Antibody Fv variants against CutA

The surface covered by this antibody Fv lay across helices and neighbouring loops of the divalent-cation tolerance protein CutA, and included part of its C-terminal tail. All structures and binding effects described here were predicted by computation, and none was measured at the bench.

Target sequence: MSARLVVLCASNSEEEARRIARAVVGKQLAACVNIVPGATSIYRWEGAIEEASEWLLLMKTTAAAYPHLEREIRALHSYSVPEIIALPIERGAESYLSWMDAGTVTGDAT

Starting design: VH: QVQLVQSGAEVKKPGASVKVSCKASGYTFTQYYMHWVRQAPGQGLEWMGFIYPVVGETKYNEKFKGKATMTSDTSASTAYMELSSLRSDDTAVYYCARRGTFIAALDYWGQGTTVTVSS VL: DIVMTQSPSTLSASVGDRVTITCKASQSISDDLAWYQQKPGKAPKLLISDASSLQSGVPSRFSGSGSGTEFTLTISSLQPDDFATYFCQQYYKPPYTFGQGTKLEIK

This is the structural model for those sequences.
């Protein structure tokens, strides 16, 4: 079921990764964000192999929150084309998945 | 209900500073970005930047870096924008506006604060 | 910076007319576009979010369409209350730029 997602996002600094994580958790667009240091990104760009040191963000969220989560990341991310991809959570511990659902919101205050 | 109330009009001399306030009510202040938008007399709207109160994160339009400083007081549910080293071309109406998360546009606006800079 | 270009800058029309205002983005913004109405001396009012989603309390004669780089605001039957300036804004990524505005004048 794709109702729950892990979203992967890469940042070029710990400070930015923490700002994004605090923002998306604070707005309840993700129930939890893990920040993993020590990633080395190697990729081809315009005919050259480039290398960067990055921080990976693993964001636990729902399909309903995802479009708004992505928009939030774009607001705060320094990259013009940030890495933002979602993976479905096929299985998880029921209590954790329920906690994820309860930790995400579906609307604005009016 | 959501409401944004701004401080009153200001008349300033060149070189002075001004701090505009925007008091929010009817929602959890720390859960929403507060944006600032400028409108010079007879002109269009210019996005100046935002603050996210829960973490104090700010982002400025490059045009206003060094001119504007955005802060907030979460205990007072109030956002502030300070303009420094005022010049006559800083004369404008300054709006605060909330950005919704699910309605990701500027869904609620303050009434505007007129800042006039004259000798 | 994403440049938002509105056309026309000024539009004269009669009560009952169908009017269309366009907004072009210098790069794709998906559907992250809002339309605002501003009357003299007043703050802007959100009419449409996400290119086509009508805000609560906005008359149904207003509609928005488009995605990517080209967007339109349509008023199906112009009313006297619709005399105002209209702005588009992208919120795809900062800086969240506005179009230059369209002043709608009623003949």
């Amino acid at each position: 079921m794709s109702a729950r997602l892990v979203v992967l996002c890469a940042s070029n600094s710990e400070e930015e990764a923490r700002r994004i994580a605090r923002a998306v958790v604070g707005k309840q667009l993700a129930a939890c964000v893990n920040i993993v240091p020590g990633a080395t990104s190697i990729y081809r760009w315009e005919g050259a192999i480039e290398e960067a040191s990055e921080w990976l963000l693993l964001m636990k969220t729902t399909a309903a929150a995802y479009p708004h989560l992505e928009r939030e990341i774009r607001a705060l991310h320094s990259y013009s084309v940030p890495e933002i991809i979602a993976l479905p959570i096929e299985r998880g511990a029921e209590s954790y998945l329920s906690w994820m659902d309860a930790g995400t919101v579906t609307g604005d205050a009016t | 209900q959501v409401q944004l109330v701004q401080s009153g009009a200001e008349v300033k001399k060149p070189g002075a500073s001004v701090k505009v306030s925007c008091k929010a009510s009817g929602y959890t202040f720390t859960q929403y970005y507060m944006h600032w938008v400028r409108q010079a007399p007879g002109q269009g709207l210019e996005w100046m930047g935002f603050i996210y109160p829960v973490v104090g994160e700010t982002k400025y339009n490059e045009k206003f870096k060094g001119k504007a400083t955005m802060t907030s007081d979460t205990s007072a549910s109030t956002a502030y924008m300070e303009l420094s080293s005022l010049r006559s071309d800083d004369t404008a109406v300054y709006y605060c506006a909330r950005r919704g998360t699910f309605i990701a546009a500027l869904d609620y606006w303050g009434q505007g604060t007129t800042v006039t800079v004259s000798s | 910076d994403i440049v938002m270009t509105q056309s026309p800058s000024t539009l004269s029309a009669s009560v009952g007319d169908r009017v269309t205002i366009t907004c072009k983005a210098s790069q794709s913004i998906s559907d992250d576009l809002a339309w605002y109405q501003q009357k003299p001396g007043k703050a802007p009012k959100l009419l449409i979010s996400d290119a086509s989603s009508l805000q609560s309390g906005v008359p149904s004669r207003f509609s928005g369409s488009g995605s990517g780089t080209e967007f339109t605001l349509t008023i199906s039957s112009l009313q006297p209350d619709d005399f105002a300036t209209y702005f588009c804004q992208q919120y795809y990524k900062p800086p969240y730029t506005f179009g230059q505005g369209t002043k709608l004048e009623i003949k």

Binder residues are labelled HC (heavy chain) or LC (light chain), and residues without a chain label belong to CutA. Numbering runs sequentially along each chain and follows no antibody scheme. Each candidate was made from, and compared with, the working design, meaning the best one so far.

1. HC R99H replaced a long, positive arginine in CDR-H3 with a shorter, mostly neutral histidine. The starting design had no reliable placement on CutA, so the arginine's partners were unknown. Predicted binding was weaker. The candidate could not be placed either, leaving no contacts to explain the result.

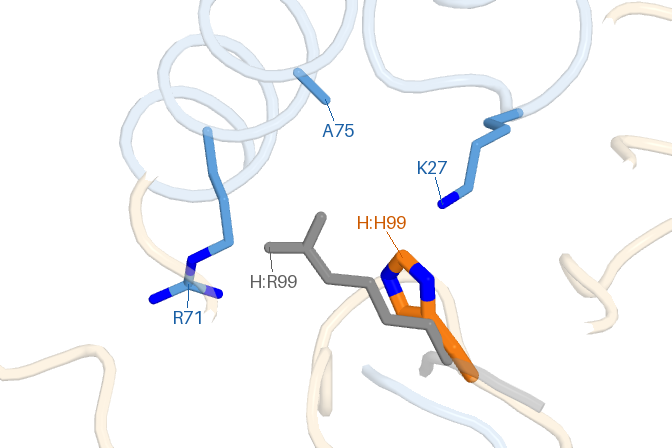
HC R99H with target K27, R71 and A75; in the close-ups, the old side chain is gray, the new one orange and target residues blue. Dashes in these pictures mark polar contacts in a single prediction; the discussion ignores those that don't recur across predictions.

2. HC G100N added a side chain at a CDR-H3 glycine whose contacts were likewise unknown. Predicted affinity fell, and the pose remained uncertain. Glycine permits backbone shapes that other residues resist, so the loop may have needed that freedom.

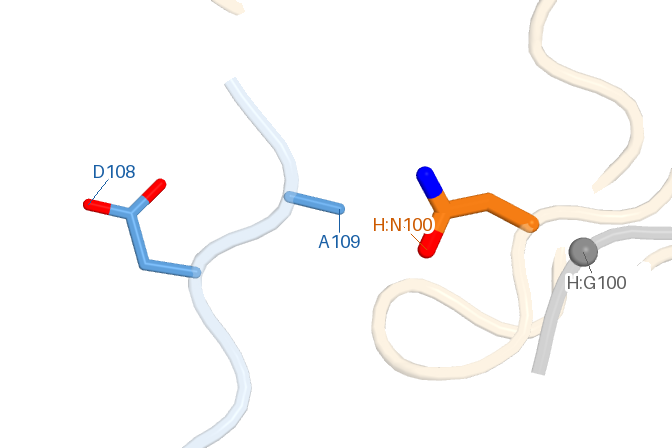
HC G100N with target D108 and A109.

3. LC Y91W enlarged an aromatic residue in CDR-L3 that had no assignable partner. The candidate was predicted to bind more weakly. No dependable pose emerged, so crowding by the larger ring was only a possibility.

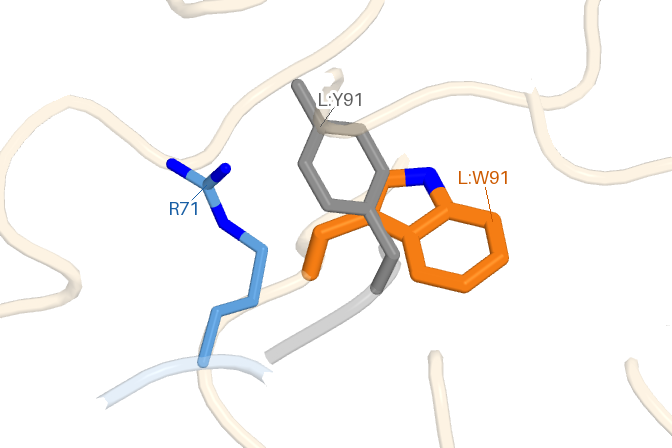
LC Y91W with target R71.

4. HC F102G removed the side chain of a CDR-H3 phenylalanine, whose place on CutA was unresolved. Computed affinity fell. The complex was still poorly defined, but losing a hydrophobic group or loosening the loop could have been responsible.

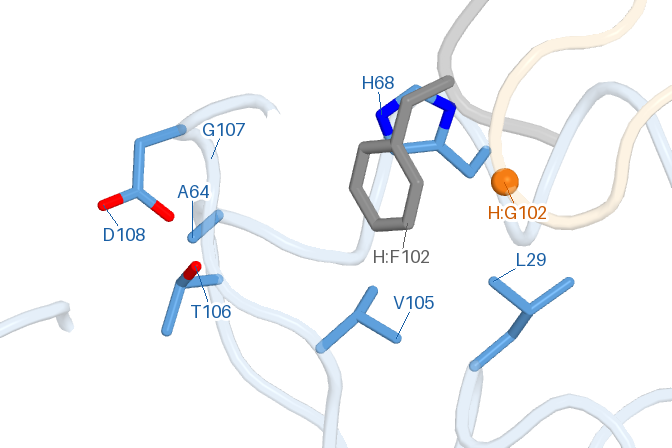
HC F102G with target L29, A64, H68 and V105 to D108.

5. LC P94E exchanged a rigid CDR-L3 proline, also without known contacts, for a flexible, acidic glutamate. The result was weaker predicted binding. With the placement still in doubt, the contacts offered no explanation.

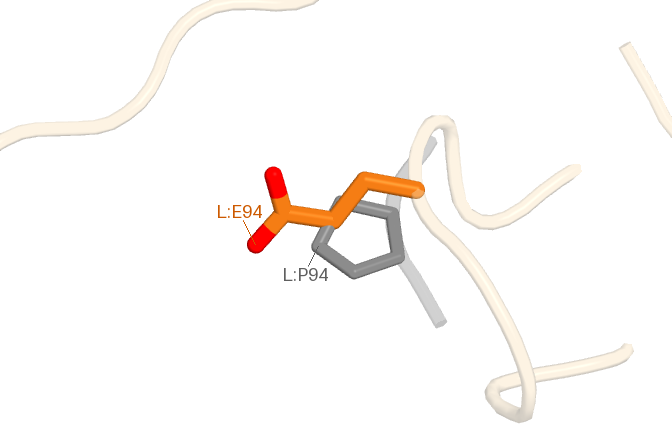
LC P94E, with the old binder laid onto the new pose and no target residue near enough to draw.

6. HC Y32I put a branched aliphatic residue in place of a CDR-H1 tyrosine whose partners could not be identified. Predicted affinity dropped. The pose stayed unsettled, and it was unclear whether the ring, the hydroxyl or the loop's shape mattered.

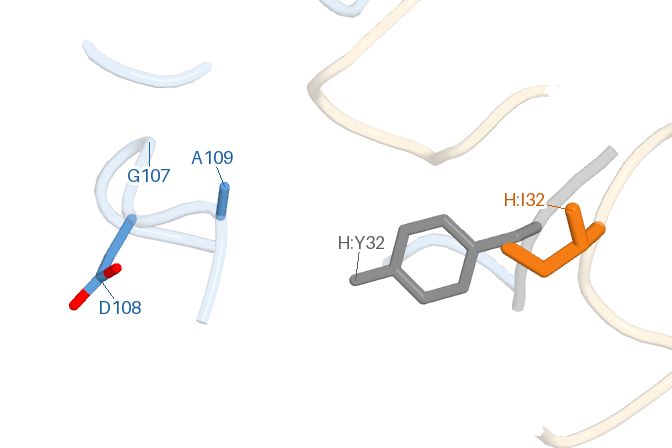
HC Y32I with target G107, D108 and A109.

7. HC Y32V tried the smaller valine at the same unplaced tyrosine. Modelled binding was again weaker, with no trustworthy pose. Together with isoleucine, this suggested that hydrophobic character alone could not stand in for the tyrosine.

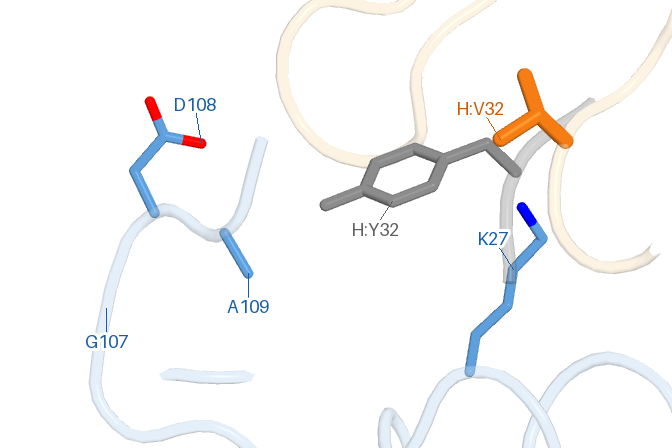
HC Y32V with target K27, G107, D108 and A109.

8. HC F102V swapped the CDR-H3 phenylalanine, its contacts still unknown, for valine. Predicted affinity was about the same, and the starting design remained the working design. This candidate did have a defined pose: valine rested against H68, V105, G107 and D108, and its backbone hydrogen-bonded to H68 and D108. Set beside glycine, it implied that a modest hydrophobic side chain was enough here.

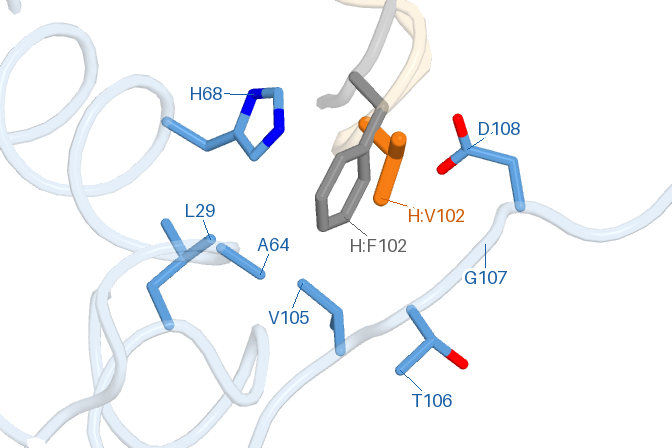
HC F102V with target L29, A64, H68 and V105 to D108.

9. HC R98H placed histidine at the base of CDR-H3, where the arginine had no established partners. Predicted binding was stronger, and this became the working design. The Fv now had a credible pose, yet the histidine made no lasting contact with CutA. The benefit was probably indirect, perhaps through loop shape or reduced positive charge near an arginine-rich surface.

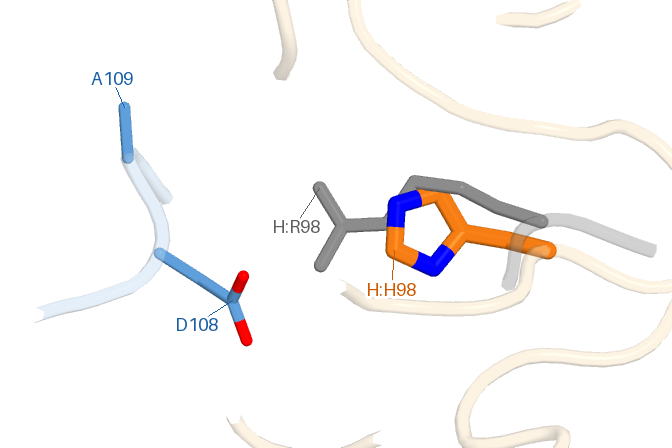
HC R98H with target D108 and A109.

10. HC E57F replaced a CDR-H2 glutamate that formed a salt bridge with R19 and lay against L76. Predicted affinity rose, and the mutation was kept. The phenylalanine packed against both R19 and L76. Elsewhere, hydrogen bonds appeared from the HC Q31 backbone to K27 and from HC K59 to the H77 backbone. HC V55 left R22, while HC T101 lost its packing with K27 and its backbone bond to H68. A ring covering leucine and the arginine stem may have been worth more than an exposed salt bridge, though the wider rearrangement could also have contributed.

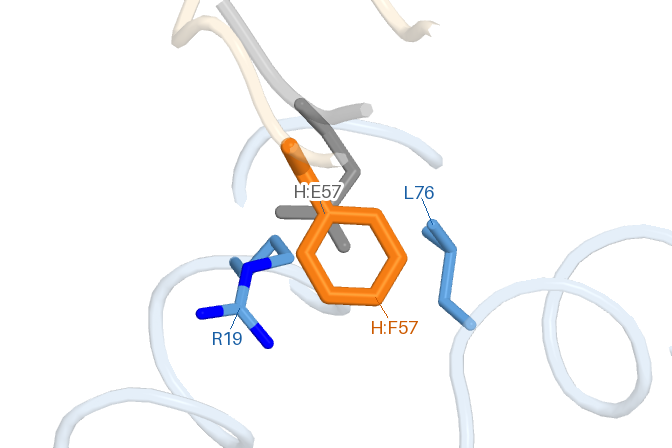
HC E57F with target R19 and L76.

11. HC Q31R introduced a positive charge at a CDR-H1 glutamine whose backbone hydrogen-bonded to K27. Predicted binding was far weaker. The Fv could no longer be placed reliably. Since arginine has the same backbone groups, the likely trouble was its side chain, through bulk or repulsion from K27.

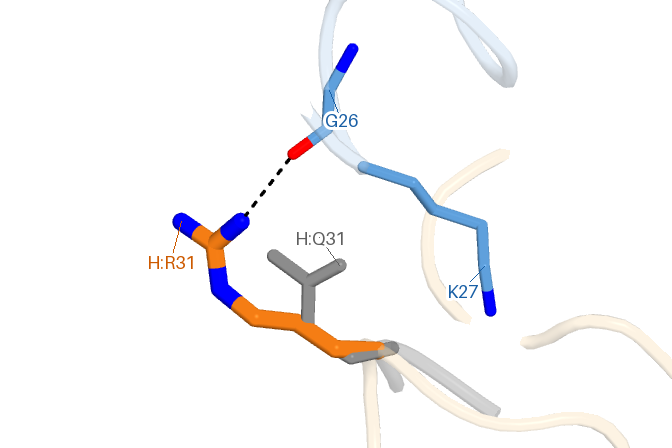
HC Q31R with target G26 and K27.

12. HC Y33K changed a CDR-H1 tyrosine that hydrogen-bonded to E72 and packed against E72 and L76. Computed affinity fell. The lysine formed a salt bridge with E72 but did not reproduce the packing, and HC Y52 took over the tyrosine's former contacts. HC Y32 lost its hold on D108 and A109, and HC K59 its bond to the A75 backbone. A charge pair apparently could not replace a ring that supplied both shape and a hydrogen bond.

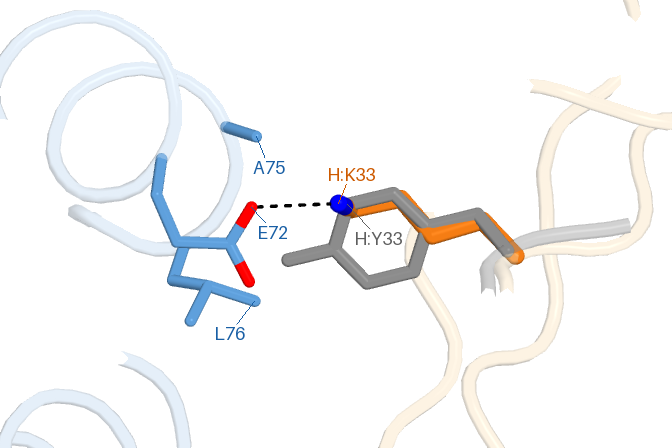
HC Y33K with target E72, A75 and L76.

13. HC K59D reversed the charge of a CDR-H2 lysine that hydrogen-bonded to the backbone of A75 and H77. Predicted affinity fell steeply, and the pose became uncertain. Backbone carbonyls at the end of a helix suit a positive hydrogen-bond donor. A short, negative aspartate could not donate to them and was probably repelled.

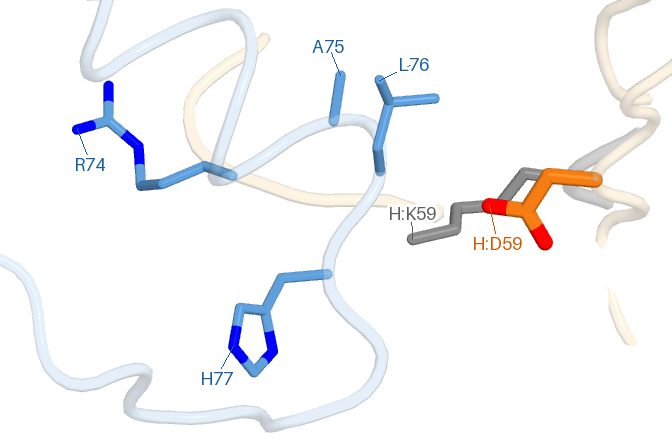
HC K59D with target R74, A75, L76 and H77.

14. HC Y32L revisited the tyrosine, which in the working design lay against D108 and hydrogen-bonded to the A109 backbone. Binding was predicted to be weaker. Leucine found no stable partner, HC T101 lost hydrogen bonds to K27 and D108, and HC F102 came away from L29. Like isoleucine and valine, leucine lacks the reach and hydroxyl of tyrosine, which may explain why they fared alike.

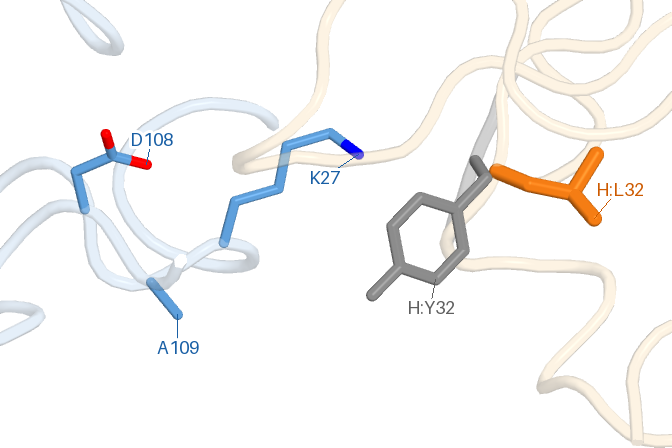
HC Y32L with target K27, D108 and A109.

15. HC V55D put an acid at a CDR-H2 valine that had no persistent contact with CutA. Predicted binding strengthened, and the candidate became the working design. The aspartate formed a salt bridge with R19, plausibly restoring the charge pairing given up with HC E57F while the ring stayed in place. HC F102 also gained contact with A109, whereas HC Y32 lost D108 and A109, and HC T101 lost its hydrogen bond to K27.

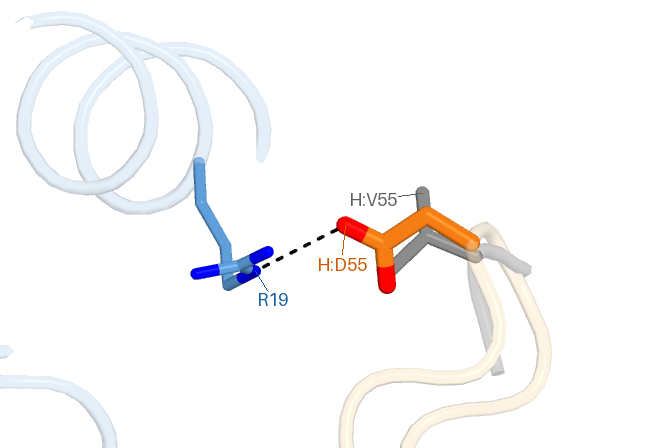
HC V55D with target R19.

16. LC Y91Q substituted glutamine for the CDR-L3 tyrosine, which now leaned on R71. Predicted affinity rose, and the mutation was carried forward. Glutamine only grazed R71, so added contact did not account for the gain. Given the earlier tryptophan result, a slimmer polar residue may simply have fitted this space better than a large ring.

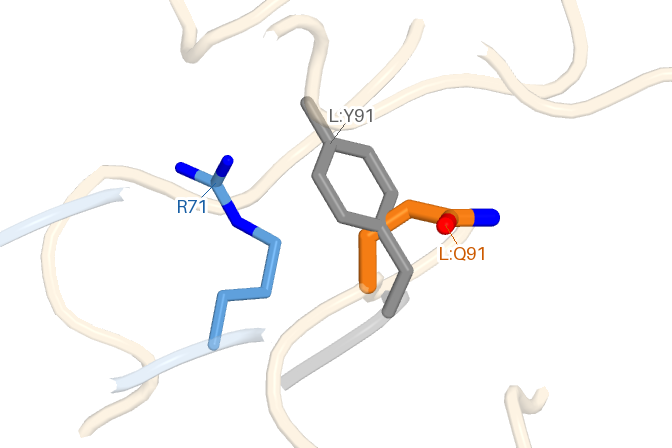
LC Y91Q with target R71.

17. HC A104L enlarged a CDR-H3 alanine that just brushed R71. Modelled binding came out weaker. Leucine pressed against R71, which also gained a salt bridge with LC D31 and packing with LC D32. HC R99 lost its contact with R71, a close approach of like charges, and HC T101 parted from L29. Several of these changes looked favorable, so the contacts did not readily explain the outcome, although the extra bulk may have displaced CDR-H3.

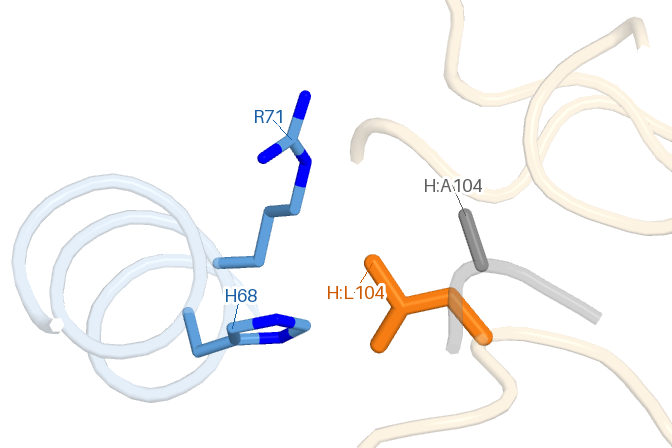
HC A104L with target H68 and R71.

18. HC F102L put leucine in place of the phenylalanine, now nestled among L29, H68 and the stretch from V105 to D108. Predicted affinity was essentially unchanged, and the working design was retained. Leucine kept only H68 and V105 as partners. As with valine, covering that hydrophobic centre seemed to be sufficient.

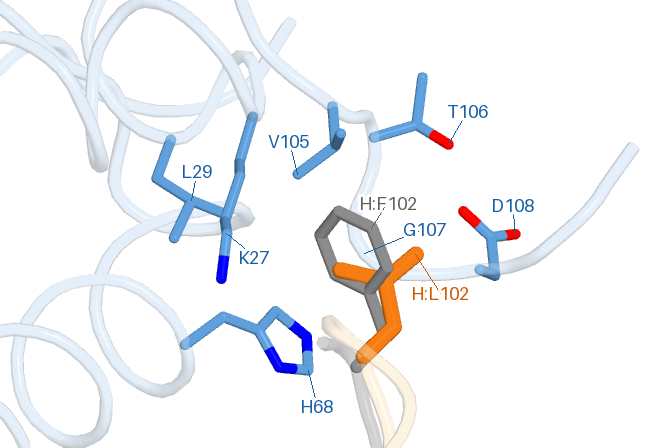
HC F102L with target K27, L29, H68 and V105 to D108.

The best design overall was candidate 16, which carried HC V55D, HC E57F, HC R98H and LC Y91Q. Its predicted binding was far stronger than that of the start, and its interface was modelled with confidence. In that model, HC Y32 again touched D108 and HC T101 again hydrogen-bonded to K27.

Final design: VH: QVQLVQSGAEVKKPGASVKVSCKASGYTFTQYYMHWVRQAPGQGLEWMGFIYPVDGFTKYNEKFKGKATMTSDTSASTAYMELSSLRSDDTAVYYCAHRGTFIAALDYWGQGTTVTVSS VL: DIVMTQSPSTLSASVGDRVTITCKASQSISDDLAWYQQKPGKAPKLLISDASSLQSGVPSRFSGSGSGTEFTLTISSLQPDDFATYFCQQQYKPPYTFGQGTKLEIK

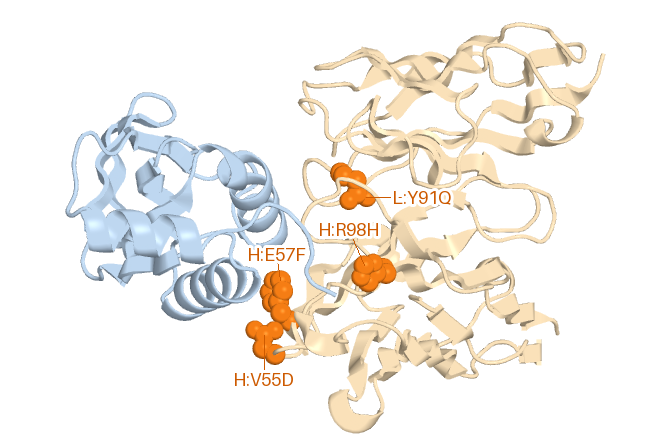
The whole final complex, with CutA pale blue, the binder pale orange and side chains that differ from the start as orange spheres.

Taken together, the predictions favored a binder that met CutA's arginines with acids and covered the adjoining nonpolar surface with rings. HC D55 paired with R19, while HC F57 covered R19 and L76. Tyrosine was preferred at HC 33, against E72 and L76, and at HC 32, beside the tail. HC 59 suited a long, positive donor for the backbone of A75 and H77. HC 102 called for a hydrophobic side chain against H68 and V105, with valine or leucine serving about as well as phenylalanine.

Other modelled contacts were never tested by mutation. These included salt bridges from LC D32 to R71 and R74 and from LC D50 to R71, along with the packing of HC Y52 against A23 and K27 and of LC Y92 against R74.

Near R71, the predictions favored modest size, with glutamine at LC 91 and alanine at HC 104. They also preferred histidine to arginine at HC 98, and supported keeping HC R99, HC G100 and LC P94. They weighed against aliphatic residues at HC 32, lysine at HC 33 and glycine at HC 102, and most heavily against arginine at HC 31 and aspartate at HC 59.